Student: One glycine stands out in this site: it has no side chain, yet several binder residues gather around it. The target is a LamG domain-containing protein from the DPANN group, and the binder is an 88-residue minibinder.

Target sequence: MQIGVKEQHIEDLTKNTQMNVEEGSITFWIDVNKVKYNDNQATILLNWGNKDGSLFIVKDSDNKLKFFHVYYGFGRTDAEIDVRDLSSGEKHMVAVTWSVPKKEINLYIDGGKRKVKSLIKY

Starting binder: MKLINLEEVSEELRNQAVAFVKRKLGLSDDDAVKLDKKVSVYKGAETTFIYFGIEYISKETGKKEIAIALVVSEDDTPKFHLLLGSLQ

In silico complex, binder last:
Amino acid sequence: MQIGVKEQHIEDLTKNTQMNVEEGSITFWIDVNKVKYNDNQATILLNWGNKDGSLFIVKDSDNKLKFFHVYYGFGRTDAEIDVRDLSSGEKHMVAVTWSVPKKEINLYIDGGKRKVKSLIKY
Amino acid sequence: MKLINLEEVSEELRNQAVAFVKRKLGLSDDDAVKLDKKVSVYKGAETTFIYFGIEYISKETGKKEIAIALVVSEDDTPKFHLLLGSLQ
């Protein structure tokens, strides 16, 4: 698993976890001053894949935080939230969940202060 | 994010987390699991995230392994997910 801003560290309890395109969740903190949310530049925060699919989290050049769920051979589902007014001067919590059986992905910022659900169609 | 004792979490939620993990890992109701005595909680404005560590014996390896159940709770309605990654 790769987090694009800084050296990646997964908690020891999840160290041996394999990527599962069917369902799962990931949470992490963006530390103070590690991301500029209004700089019109793309910053990759997560790039994690295997033979079945890929998960991407990016603060994109349109200043939106985006979660992409990619299932090879089936399709891609996107969730995005405008973050241009998010302050770099404080930590922010990011959580994503996905479930192909339940046909949804979710993106949460700061405990749901900003959140979005997208429908999986595959 | 706050670390609390397992006893501070309702017995109902603990039982639901155990049942969820057993179902996802293909364990029977009779298979023993051990909940971590510490629970991580992030209480946000609209959503609370609760992390249960659950130790079990893998049927594939015969070794002790840990699964983390993430509870995403909104309007007192818990939704359960396996946690595949967490970074500090």

Tutor: That is the target's G111, in a loop beside a stretch of sheet. All structures and binding effects here are computed, not measured. Each design is compared with the current lead, initially the starting binder.

Student: What happens with A to P at position 45 and Y to P at position 51?

Tutor: The pair is predicted to bind worse. In a binder loop, P45 reaches target K113, whereas alanine only grazed D110 and G111. Strand residue 51 loses its hydrogen bond and contact with target T27. Proline suits strands poorly, though either substitution could be responsible.

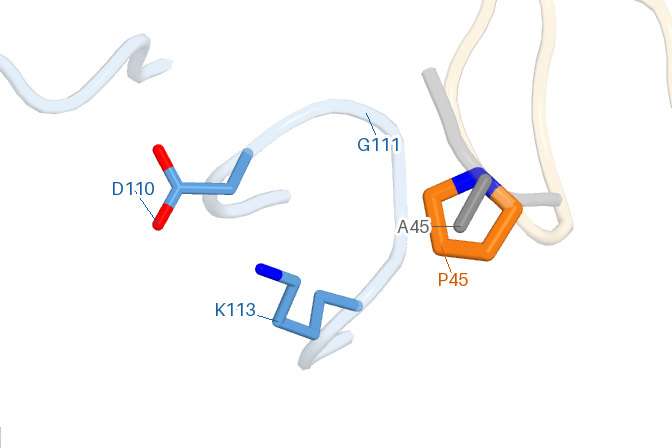
A to P at position 45 near target D110, G111 and K113, with the old side chain gray, the new one orange and target residues blue. Dashes in these pictures mark polar contacts in a single prediction; the text goes by what most predictions agree on, which may be fewer bonds.

Student: And L to H at position 83?

Tutor: Predicted binding is much worse. This loop leucine lay against target S25 and I26; with histidine, no reliable placement emerges. A polar ring probably fits that spot poorly.

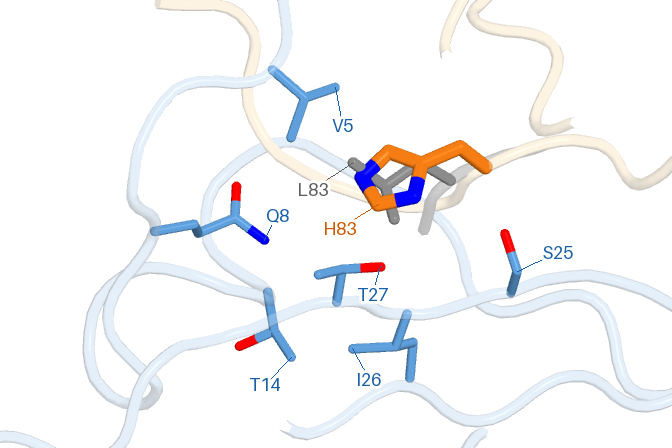
L to H at position 83, with target S25, I26 and T27.

Student: What about T to L at position 47?

Tutor: It too is predicted to bind much worse. The loop threonine made a backbone hydrogen bond with target G111, and the variant's pose is uncertain. Leucine has the same backbone groups, so its bulk may disturb the loop.

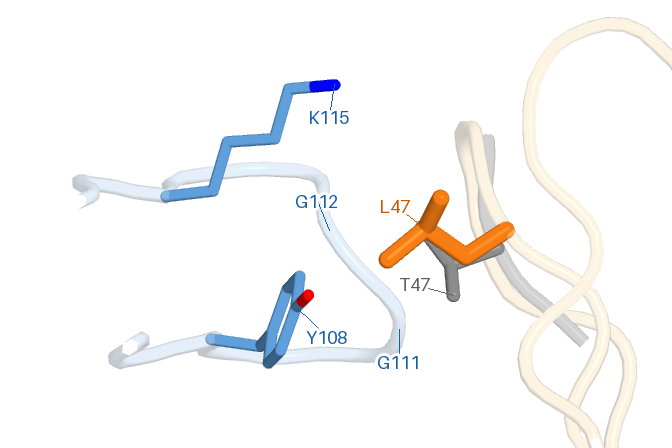
T to L at position 47, near target Y108 and G111.

Student: V to W at position 72?

Tutor: Much worse, by prediction. Valine rested on target Y108 from a binder strand. Tryptophan yields no trustworthy complex, perhaps because it is too large.

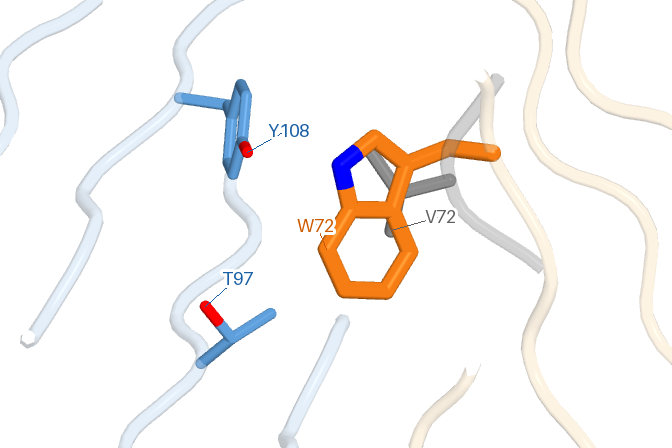
V to W at position 72, laid onto the earlier pose, with target T97 and Y108.

Student: How does L to K at position 25 fare?

Tutor: It is predicted to bind much better and becomes the current lead. Neither side chain at this helix position steadily touches the target, and binder I68 loses target L13, so the contacts don't explain the gain.

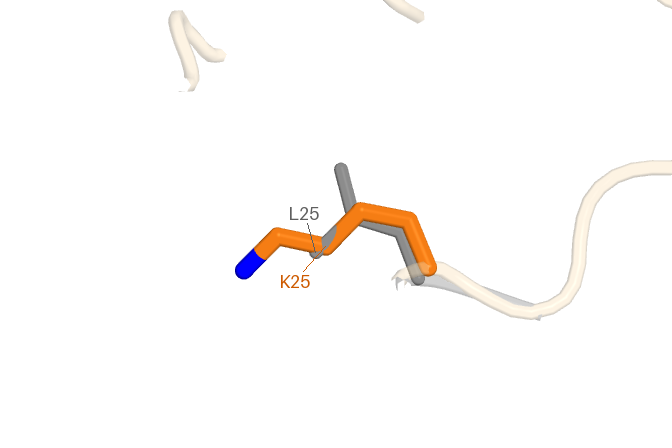
L to K at position 25, with no target residue close enough to draw.

Student: L to M at position 35?

Tutor: Predicted binding is essentially unchanged, so leucine stays. Both are hydrophobic, and neither makes lasting contact with the target from this loop.

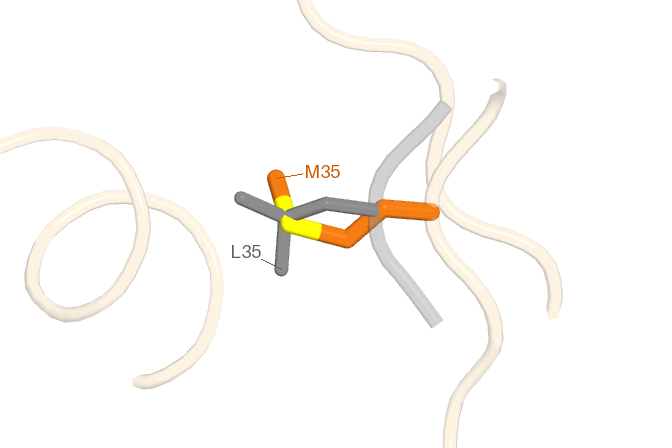
L to M at position 35, with no target residue in range.

Student: What does L to E at position 87 do?

Tutor: This design is predicted to bind better and takes over as the current lead. The loop leucine touched target H9 and F28 and made a backbone bond to T27; glutamate just brushes N16. Meanwhile binder M1 gains target E7, and binder D36 gains target M1 and Q2. The benefit may come from those distant contacts.

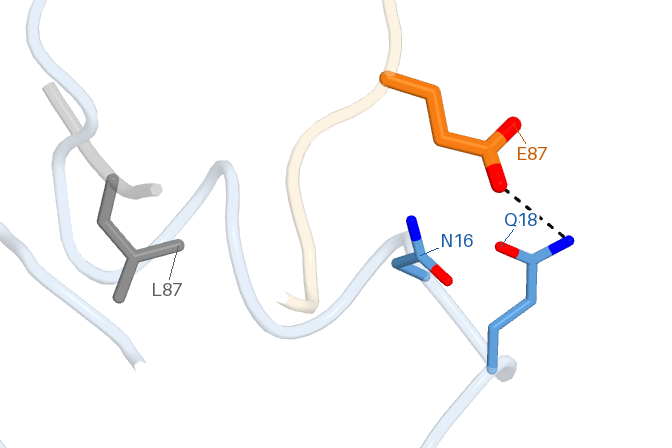
L to E at position 87, the old binder laid onto the new pose, with target N16 and Q18.

Student: I to Y at position 68?

Tutor: The prediction is worse binding. The strand isoleucine touched target V5, while tyrosine finds no stable partner. The binder shifts, and its M1 and D36 lose those new contacts. The ring may be the wrong shape here.

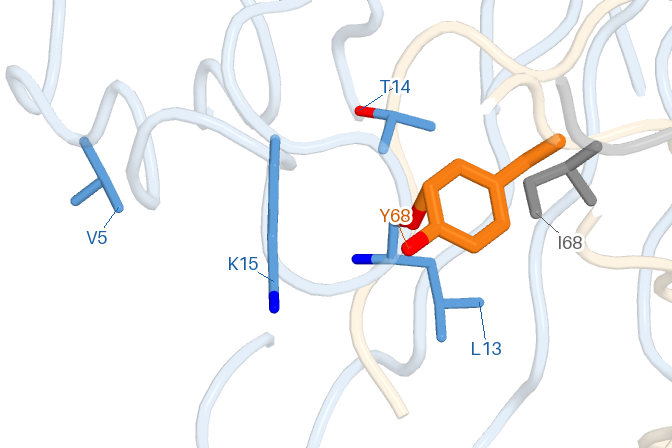
I to Y at position 68, near target V5 and L13.

Student: Suppose I to T at position 66 comes with L to H at position 83?

Tutor: Together they are predicted to bind much worse. Strand residue 66 gives up target M1 and only skims I3. H83 keeps target I26 and adds T27, but it already hurt alone, so threonine may not be to blame.

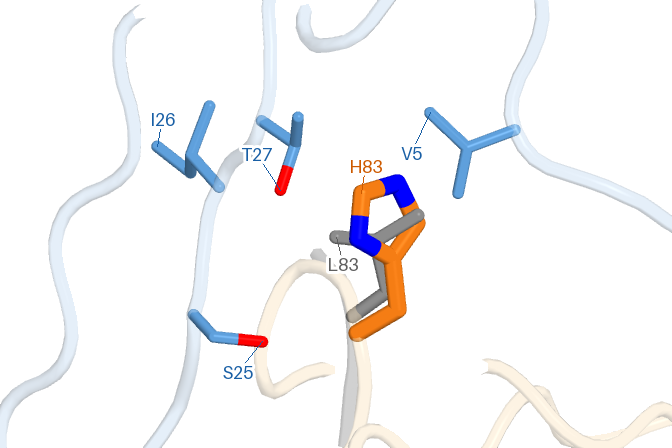
L to H at position 83, with target V5, S25, I26 and T27.

Student: D to Y at position 36, with A to P at position 45?

Tutor: Predicted binding is better, and both enter the current lead. Loop residue D36 hydrogen-bonded to the target backbone from Q2 to G4; tyrosine instead lies across I3, G4 and V5, a plausible match for a ring. P45 settles against target G111 and K113, which alanine hardly reached, and binder K38 gains a backbone bond with target I3. Neither substitution can be credited alone.

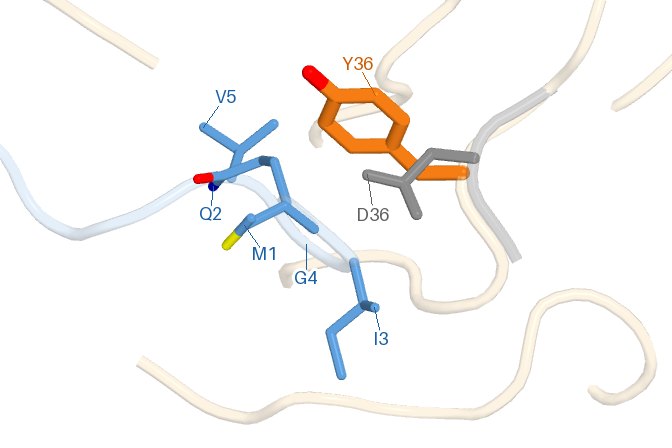
D to Y at position 36, beside target M1 through V5.

Student: F to I at position 49, plus S to R at position 86?

Tutor: That design is predicted to bind much worse. Strand residue F49 covered target M93, A95, Y108 and G111, and loop residue S86 hydrogen-bonded to target Q8. The variant has no dependable pose. Isoleucine may underfill the hydrophobic patch, or arginine may crowd the loop.

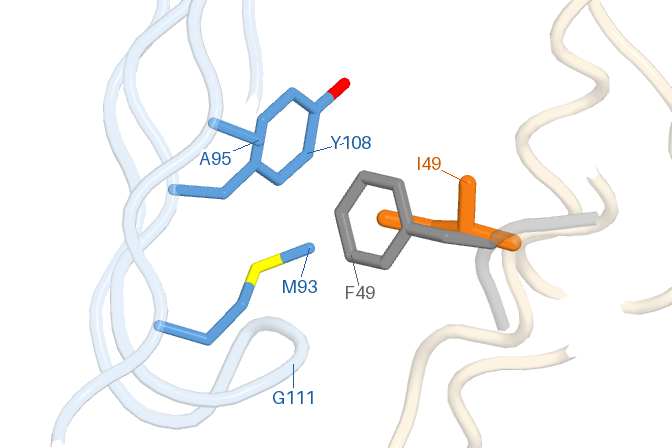
F to I at position 49, laid onto the earlier pose, with target M93, A95, Y108 and G111.

Student: What about Y to F at position 51?

Tutor: It is predicted to bind much worse. The ring still touches target T27, but the hydrogen bond to it and the contact with V5 disappear. Only a hydroxyl is removed, which suggests that this group matters.

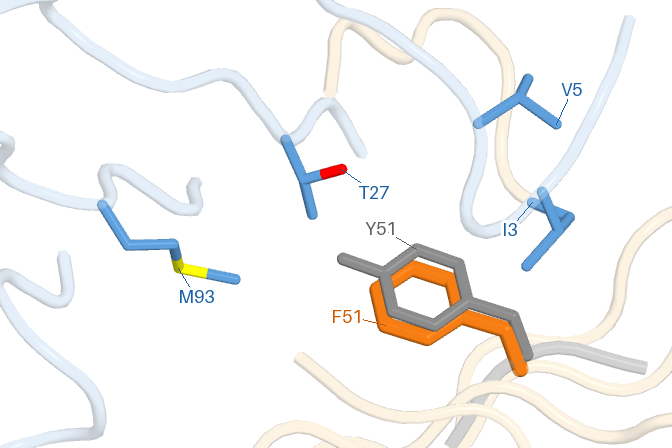
Y to F at position 51, near target V5 and T27.

Student: V to L at position 72?

Tutor: Predicted binding is about the same, and valine stays. Leucine also rests on target Y108, so the position seems to accept a modest aliphatic group, though not tryptophan.

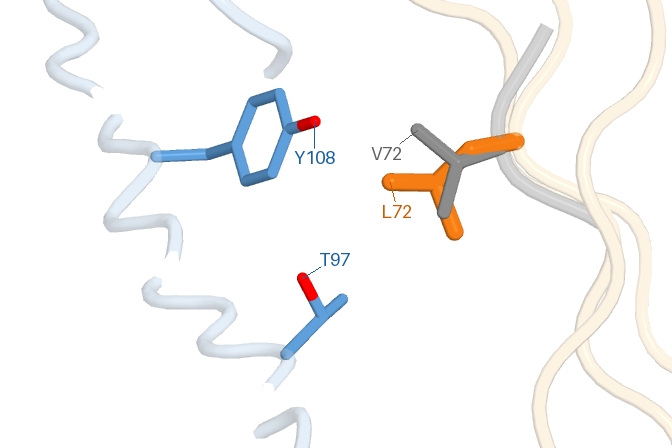
V to L at position 72, with target T97 and Y108.

Student: And Y to M at position 51?

Tutor: Binding is predicted to be much worse. Methionine keeps target V5 but loses T27 entirely. Like proline and phenylalanine, it lacks tyrosine's hydroxyl, so hydrophobic contact alone seems insufficient.

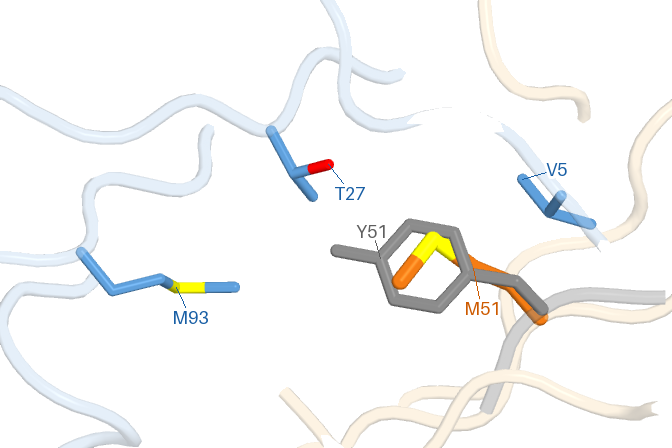
Y to M at position 51, with target V5, T27 and M93.

Student: E to R at position 46, together with I to L at position 68?

Tutor: The model predicts much worse binding. Loop residue 46 keeps its backbone bond to target G111 but loses the salt bridge to K115, putting positive charge near a lysine. L68 loses target V5, as tyrosine did, and the binder shifts. Either could contribute.

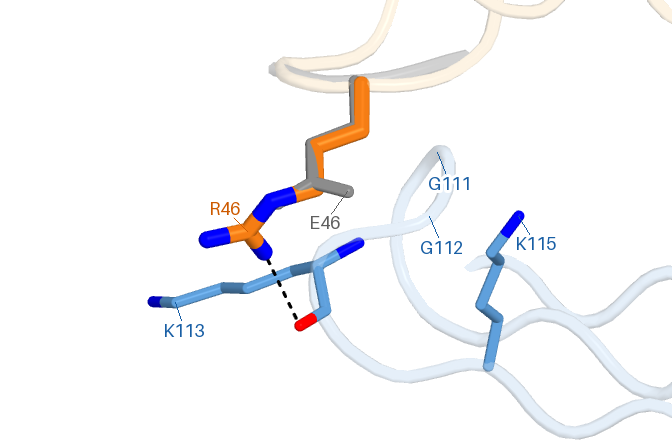
E to R at position 46, near target G111, G112 and K115.

Student: K to N at position 38?

Tutor: This is predicted to bind worse. The strand lysine lay against target I3 and shared a backbone bond with it. Asparagine keeps neither, and the pose moves. It is shorter and less suited to strands, which may loosen the pairing.

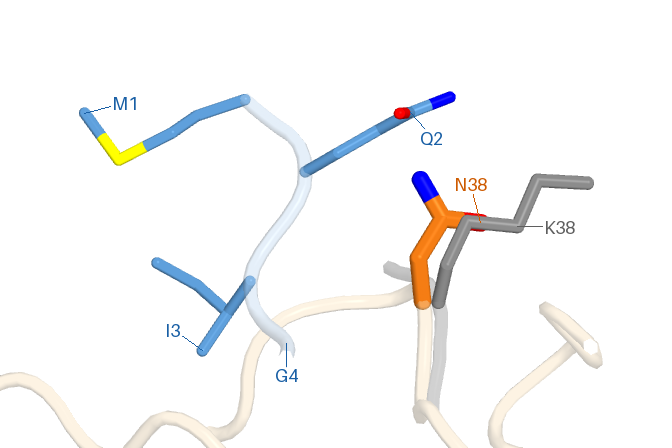
K to N at position 38, beside target M1 through G4.

Student: E to L at position 74, with H to Y at position 81?

Tutor: Much worse binding is predicted. Both sit in binder strands. Leucine cannot keep the salt bridge to target K115. Y81 retains histidine's partners, target S25 and T97, and adds G24 and K102, but the binder is displaced. The lost charge pair and the larger ring are both suspects.

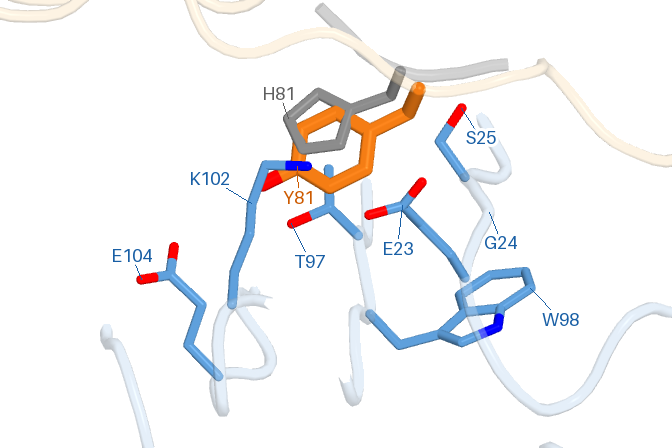
H to Y at position 81, with target G24, S25, T97 and K102.

Student: P to Q at position 45, and Q to Y at position 88?

Tutor: The combination is predicted to bind much worse. Q45 only grazes target G111 and K113, where proline sat firmly. At the binder's tip, Y88 loses glutamine's contact with target V5 and its hydrogen bond to the K6 backbone. The pose shifts, and the two effects cannot be separated.

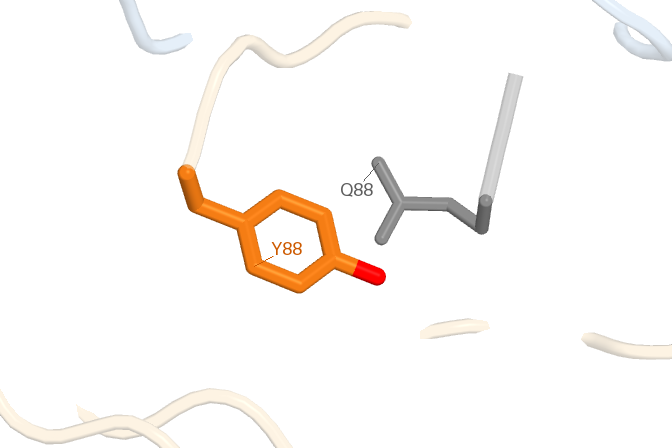
Q to Y at position 88, the old binder laid onto the new pose, with no target residue close enough to draw.

Student: Y to W at position 36, with S to Y at position 86?

Tutor: Predicted binding hardly changes, so the current lead stays. W36 leaves target I3, G4 and V5, while residue 86 trades target Q8 for T27. The binder repositions, and its K79 gains a salt bridge with target E104, so gains may offset losses.

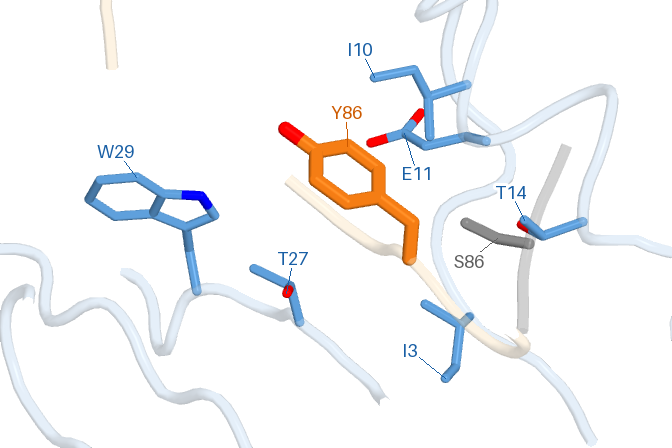
S to Y at position 86, the old binder laid onto the new pose, with target residues including E11, T14 and T27.

Student: Which design is best overall?

Tutor: The one carrying L to K at position 25, D to Y at position 36, A to P at position 45 and L to E at position 87. It is predicted to bind much better than the start, with a confidently modelled interface.

Final binder: MKLINLEEVSEELRNQAVAFVKRKKGLSDDDAVKLYKKVSVYKGPETTFIYFGIEYISKETGKKEIAIALVVSEDDTPKFHLLLGSEQ

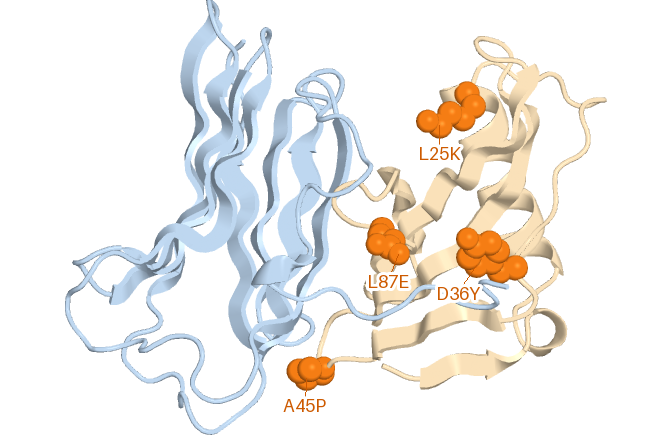
The final complex, with the target pale blue, the binder pale orange and side chains that differ from the start as orange spheres.

Student: So what does this target want from a binder?

Tutor: The predictions favor tyrosine at binder position 51, hydrogen-bonding to target T27, a modest aliphatic residue at 72 against Y108, and leucine at 83 against I26. They also favor T47 beside target G111, K38 along I3 and I68 on V5. Binder positions 82 and 84 pair their backbones with target S25, though neither is varied here.

Evidence from paired substitutions is weaker, but supports binder F49 over the hydrophobic patch, acidic residues at 46 and 74 facing target K115, and Y36 with P45. Binder K25 and E87 are favored for reasons their own contacts leave unclear. The predictions argue against removing the hydroxyl at 51, and against tryptophan at 72, histidine at 83, leucine at 47, tyrosine at 68 and asparagine at 38.